A lone tryptophan, set in a helix near a strand and a loop, marks the binding site on this target, a DUF59 domain-containing protein from Nitrososphaerota. The binder is a nanobody. Every structure and every effect on binding described here is computed, and none is measured.

Target sequence: MDKEKVLDQIWENLSYVIDPEVGVSILDLNLVQKLELSDDGTVNIEVRMTTPACPAMLAYQLANDVVEALKKVPEVKKINFKLLDHYMADQINEAIKESLEEKPA

Starting nanobody: QVQLVESGGGLVQAGGSLRLSCAASGAIRRIKRMTWFRQAPGKEREFVAAVDASGSRTTYLPSVKGRFTISRDNAKNTVYLQMSSLKPEDTAVYYCGGYGIEDSSKIVASYYWGQGTQVTVSS

Structure prediction before any mutation:
């Protein structure tokens, strides 16, 4: 695959993911802390929350929006998602992992 | 170590203009998406403007739209904030933050921050 072209598509899709508390793209708020794309189509992504104590349902919805944006890119075959800096991060990360096992990219 | 470096801040009278620059240093091969924030004393950090990798898609804080212009020069790996019609309320430390791709065989994009540059607008 052309990894730089695929990365550009990933960034475009992520630019439409909106922080529901602020109403601005998560890219404009610097919430994506790491994005790694491997030759096999594996994406490792780390996302932080603007506020660590925000409601867990909003944090979960944001995590789902990120994962769904990545799934729209055909070359993405596997997603490893990690939410950082949230009081419910472990529970949200487990729920996302289980969701990806049921409906993979 | 890889950093973004702001410059161009200073003291200016109301109605004046300044141009801020944000340049990648170290191993950053390319800045993908870049955002300017500002923080006045006693206030929270505030989004100001953002530009995508192509330079064609921009977003502005409503209070600066029409007065500030974000742009980029990809050959210099540098992003600019042209500020005009400055007001005392624009006084703040201006920070750039952005996603950089490092020089490596593996595509890894990381987020980097600058140290800030002071803008002071006198009435």

Numbering runs sequentially along each chain, not by an antibody scheme. At the start, the binder's CDR3 pairs with the backbone of the target's strand at L35 and L37 and lays side chains against the target's helical L7 and W11. Framework and CDR residues together meet the target's stretch from L27 to N30. Each trial modifies the incumbent, the best design so far.

Trial 1 is K106->G in CDR3, where the lysine lies against target E36 and forms a salt bridge with it. Predicted affinity is essentially unchanged, and the starting design remains the incumbent. Glycine loses the bridge and only grazes target K3. The ion pair probably contributes little, as is common where water competes for the charges.

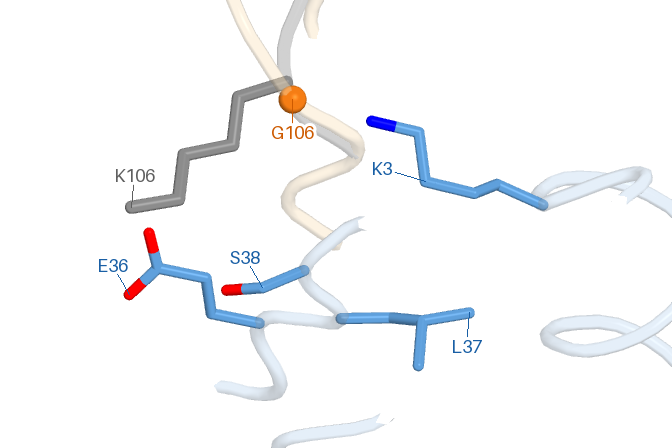
K106->G beside target K3, E36 and L37, with the old side chain gray, the new one orange and target residues blue. Here and below, any dashes link polar atoms that lie close in one sampled model; the discussion ignores those that don't recur across predictions.

Trial 2, Y99->H, replaces a CDR3 tyrosine that contacts target W11, L27 and V32 and hydrogen-bonds to the V32 backbone. The substitution is predicted to impair binding. No reliable pose emerges for the histidine variant, so we can only suppose that a smaller, more polar ring covers this hydrophobic patch less well.

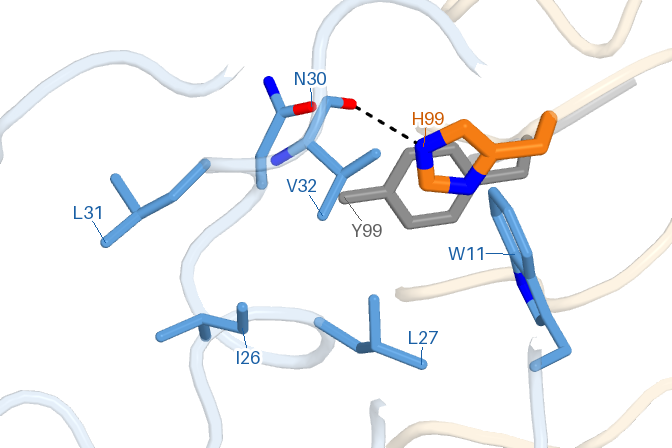
Y99->H among target W11, L27, N30 and V32.

Trial 3 makes Y111->N, at a CDR3 tyrosine resting on target N30. The variant scores above the starting design and becomes the incumbent. Asparagine keeps that contact and adds target Q33, with which it shares a backbone-to-backbone hydrogen bond. Binder F37 and Y99 now reach target N30 and binder T59 bonds to target D28, while binder R57 leaves target E12 and Y16. The smaller residue may let CDR3 settle closer and extend its strand pairing.

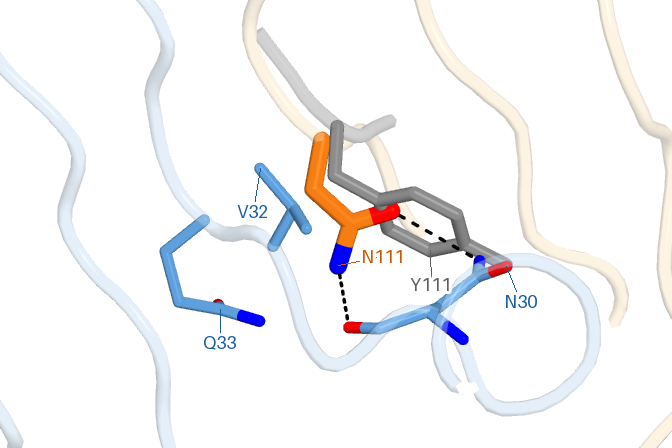
Y111->N with target N30, V32 and Q33.

In trial 4, G98->R puts a long, charged side chain on a CDR3 glycine that only brushes target N30. Predicted affinity is lower. Arginine gains no contact, so the interface offers no clear explanation.

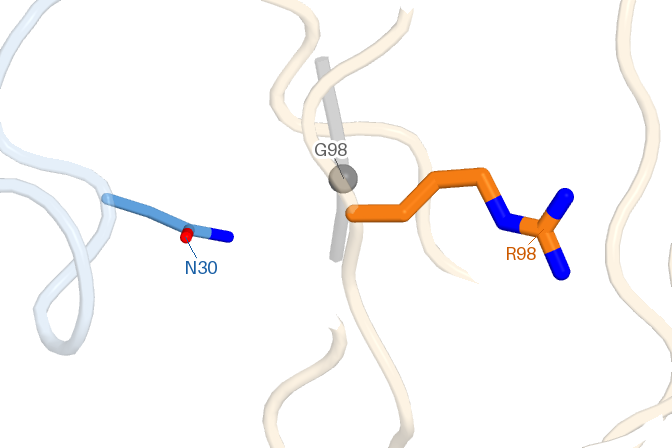
G98->R near target N30.

Trial 5 gives the same glycine, at the fringe of target N30, just a methyl group: G98->A. It scores below the incumbent. Alanine hardly meets N30 either, and gains elsewhere, including salt bridges to target E4 and E12, do not compensate. Since both a small and a large side chain lose, the loop may depend on glycine's compactness or backbone freedom.

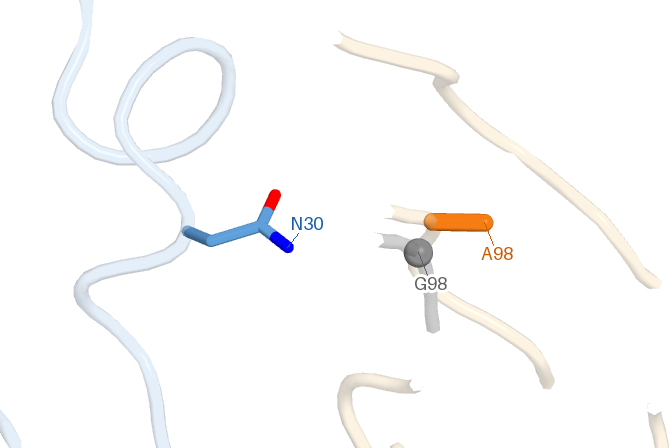
G98->A near target N30.

Trial 6, G97->L, changes the neighboring glycine, also in faint contact with target N30. This is predicted to impair binding. Leucine presses against N30, but binder F37 loses its own contact there, and binder T35 and T59 lose their hydrogen bonds to target D28. The added bulk seems to disturb how the target's loop is seated.

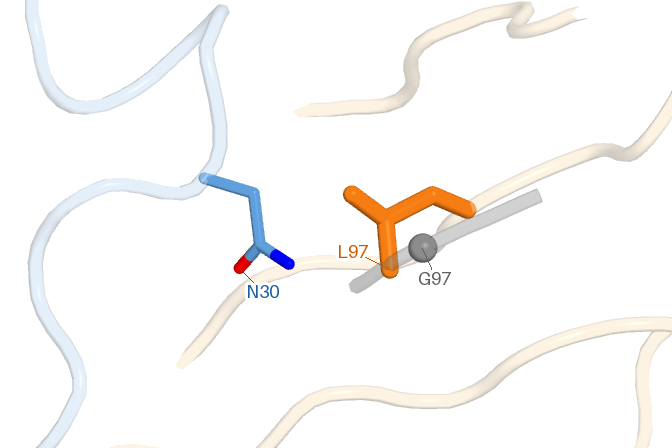
G97->L beside target N30.

Trial 7 combines G97->S and A109->R. The glycine skims target N30, while the CDR3 alanine touches target W11 and pairs with the backbone of target L35. The double variant scores below the incumbent. Serine hydrogen-bonds to N30, whereas arginine holds no lasting contact with the target. Lost strand pairing is a plausible cause, but the two substitutions cannot be separated.

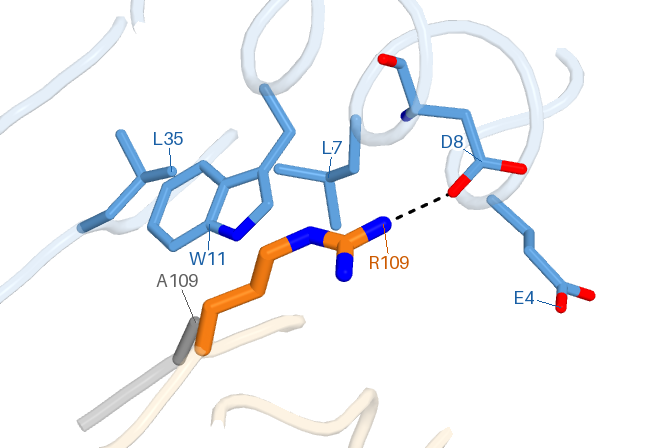
A109->R with target L7, D8, W11 and L35.

Trial 8 is Y99->W, at the tyrosine now nestled among target W11, L27, N30 and V32. Predicted affinity is lower. Tryptophan keeps W11 and reaches target L35 but gives up the other partners. Taken with histidine, this suggests that the site favors tyrosine's particular size and shape, and that being aromatic is not enough.

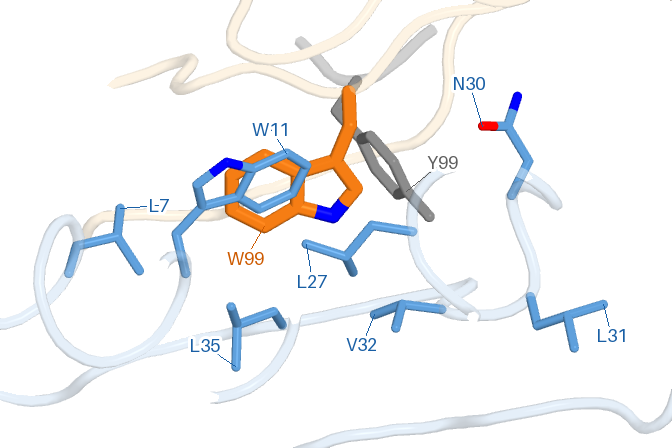
Y99->W among target W11, L27, V32 and L35.

Trial 9, I107->E, alters a CDR3 isoleucine that lies against target K3, E4 and L7 and bonds to the backbone of target L37. The variant scores far below the incumbent. Glutamate preserves the backbone bond and forms a salt bridge with K3, yet loses the packing against E4 and L7. An ion pair is apparently a poor exchange for hydrophobic contact here, and the nearby target E4 may repel the new charge.

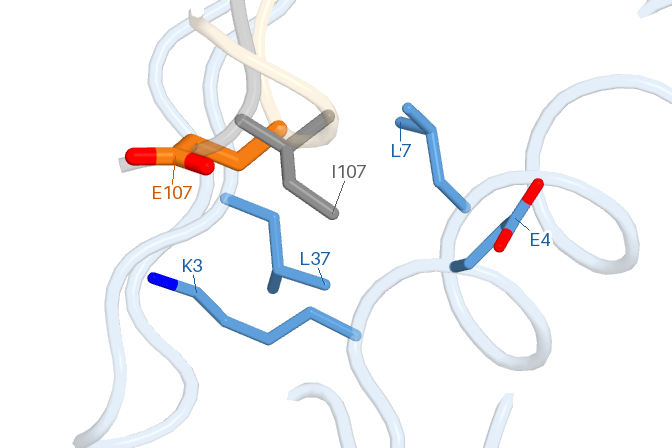
I107->E with target K3, E4, L7 and L37.

Trial 10 returns to a glycine at the edge of target N30, with G97->H. Predicted affinity is much lower. Histidine both touches and hydrogen-bonds to N30, but binder T35 loses its bond to the target's D28 backbone. Leucine breaks that same bond, which suggests that bulk here buys a local contact at the expense of a more useful arrangement.

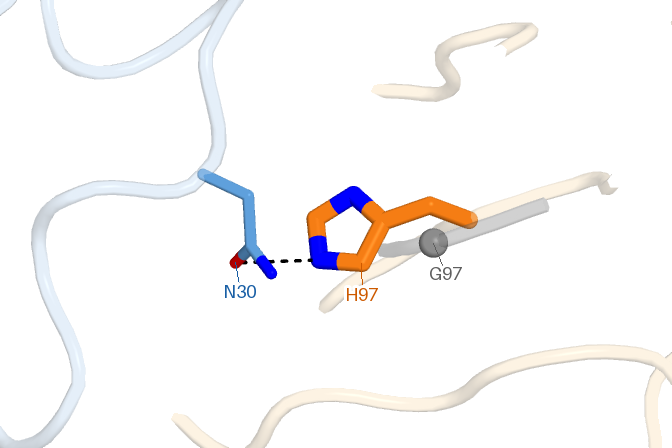
G97->H beside target N30.

Trial 11 makes A109->V, at the alanine that meets target W11 and pairs with the backbone of target L35. The substitution is predicted to improve binding greatly, and it joins N111 in the incumbent. Valine retains both interactions and also reaches target L7. Among other gains, binder Y99 bonds to the target's L27 backbone and binder N111 touches target V32. A branched hydrophobic side chain probably fills space against the helix while favoring strand geometry, a role for which the long, charged arginine of trial 7 seems ill suited.

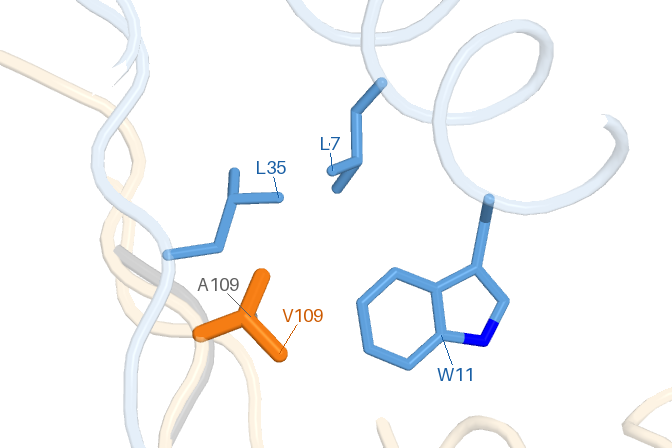
A109->V with target L7, W11 and L35.

Trial 12 pairs G98->A with S105->T in CDR3. Both original residues make only glancing contact, the glycine with target N30 and the serine with target K3 and D39. The pair scores far below the incumbent. Alanine remains marginal, threonine finds no stable partner, and the losses include binder Y99's bond to target L27. G98->A is already unfavorable alone in an earlier design, but the threonine's share is unknown.

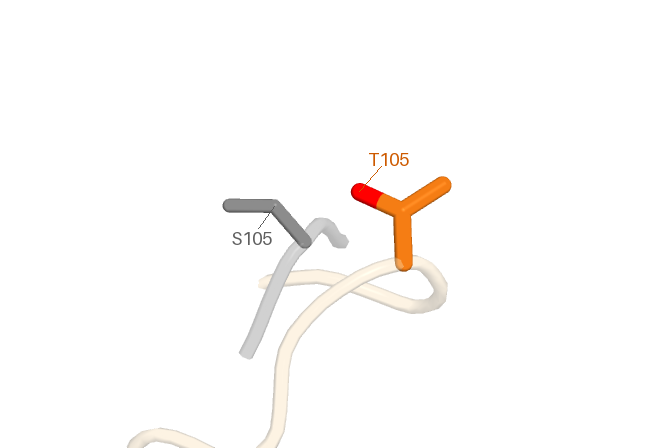
S105->T, with the old binder laid onto the new pose and no target residue near enough to draw.

In trial 13, D103->Y replaces a CDR3 aspartate that sits close to another negative charge, target E4. The variant scores about level with the incumbent and is not kept. Tyrosine rests against E4, while binder R30 loses its salt bridge to that residue. Relief of repulsion and loss of attraction may roughly cancel.

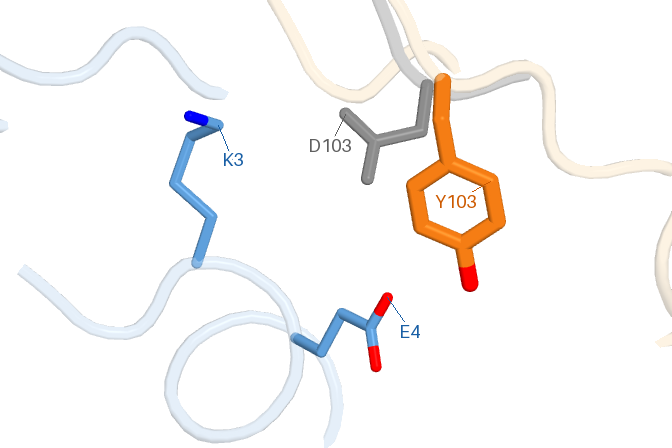
D103->Y near target K3 and E4.

Trial 14, S110->G, removes a CDR3 side chain in light contact with target Q33 and K34. It is predicted to impair binding. Glycine only grazes Q33. Binder N111 gains hydrogen bonds to the target's loop but loses its backbone pairing with Q33, and binder V108 leaves K34. Extra flexibility may loosen the paired strand.

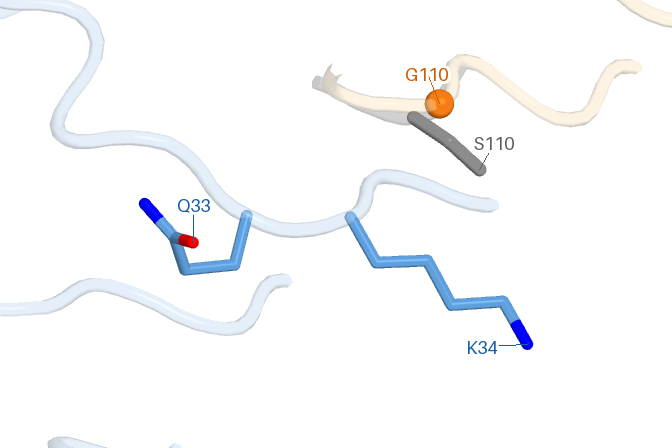
S110->G beside target Q33 and K34.

Trial 15 enlarges the same serine, on the margin of target Q33 and K34, with S110->Y. Predicted affinity is far lower. Tyrosine lies against K34 and nothing is lost elsewhere, so the contacts do not explain the drop. Together with glycine, it hints that this position prefers a residue that is small without being too flexible.

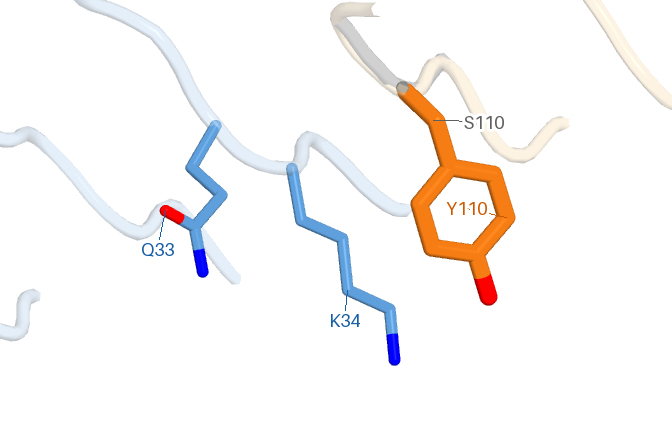
S110->Y beside target Q33 and K34.

Trial 16 combines K32->D with D103->Y. The CDR1 lysine forms a salt bridge with target D8 and leans on target W11, and the original aspartate at 103 sits near target E4. The pair is predicted to improve binding, and both substitutions enter the incumbent. Binder D32 gives up the bridge but stays against W11 and hydrogen-bonds to it, presumably through the indole NH. Binder Y103 again contacts E4 as binder R30 loses its bridge, and binder I107 adds packing with target L37. Because D103->Y alone is neutral, the gain likely comes from K32->D, either by itself or in cooperation with the tyrosine.

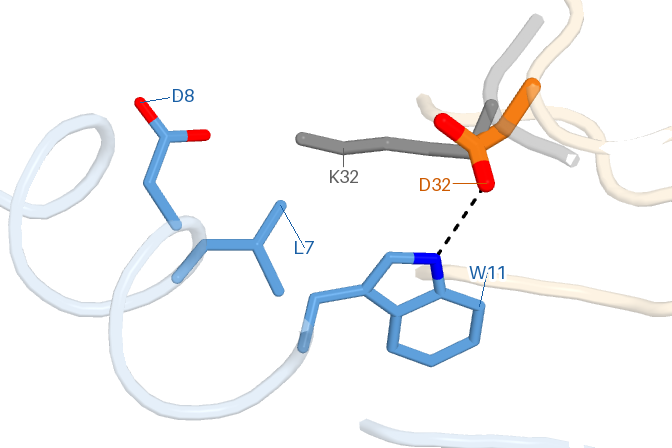
K32->D with target L7, D8 and W11.

This last incumbent is the best design overall, carrying K32->D, D103->Y, A109->V and Y111->N. Its predicted affinity is far higher than that of the starting nanobody, and its interface is modelled with confidence.

Final nanobody: QVQLVESGGGLVQAGGSLRLSCAASGAIRRIDRMTWFRQAPGKEREFVAAVDASGSRTTYLPSVKGRFTISRDNAKNTVYLQMSSLKPEDTAVYYCGGYGIEYSSKIVVSNYWGQGTQVTVSS

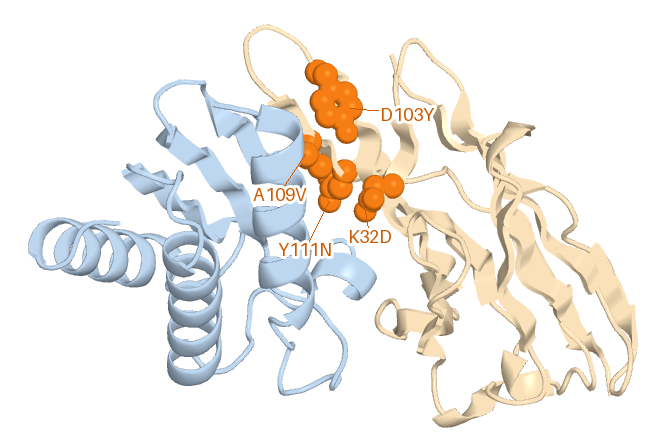
The final complex, with the target pale blue, the binder pale orange and the side chains that differ from the start as orange spheres.

What does this target want from a binder? The predictions favor a CDR3 that pairs with the target's backbone at Q33, L35 and L37 while turning hydrophobic side chains toward target L7 and W11. On the binder, that means isoleucine at 107, valine at 109 and a compact asparagine at 111, with serine kept at 110. They also favor tyrosine at 99, spanning target W11 and the stretch from L27 to V32, and a hydrogen-bond acceptor for W11 at binder position 32, at least alongside Y103. Binder R33, T35 and T59 hold target D28 through polar contacts, while framework aromatics cover target L29 and N30.

The predictions disfavor replacing the binder's glycines at 97 and 98, swapping the ring at 99, putting a negative charge at 107, or placing glycine or a bulky ring at 110. Salt bridges are an unreliable guide here: the one at binder position 106 appears dispensable, and a new one at 107 does not repay the packing it displaces. The favored designs add contact while preserving the strand pairing and the hydrophobic fit against the helix.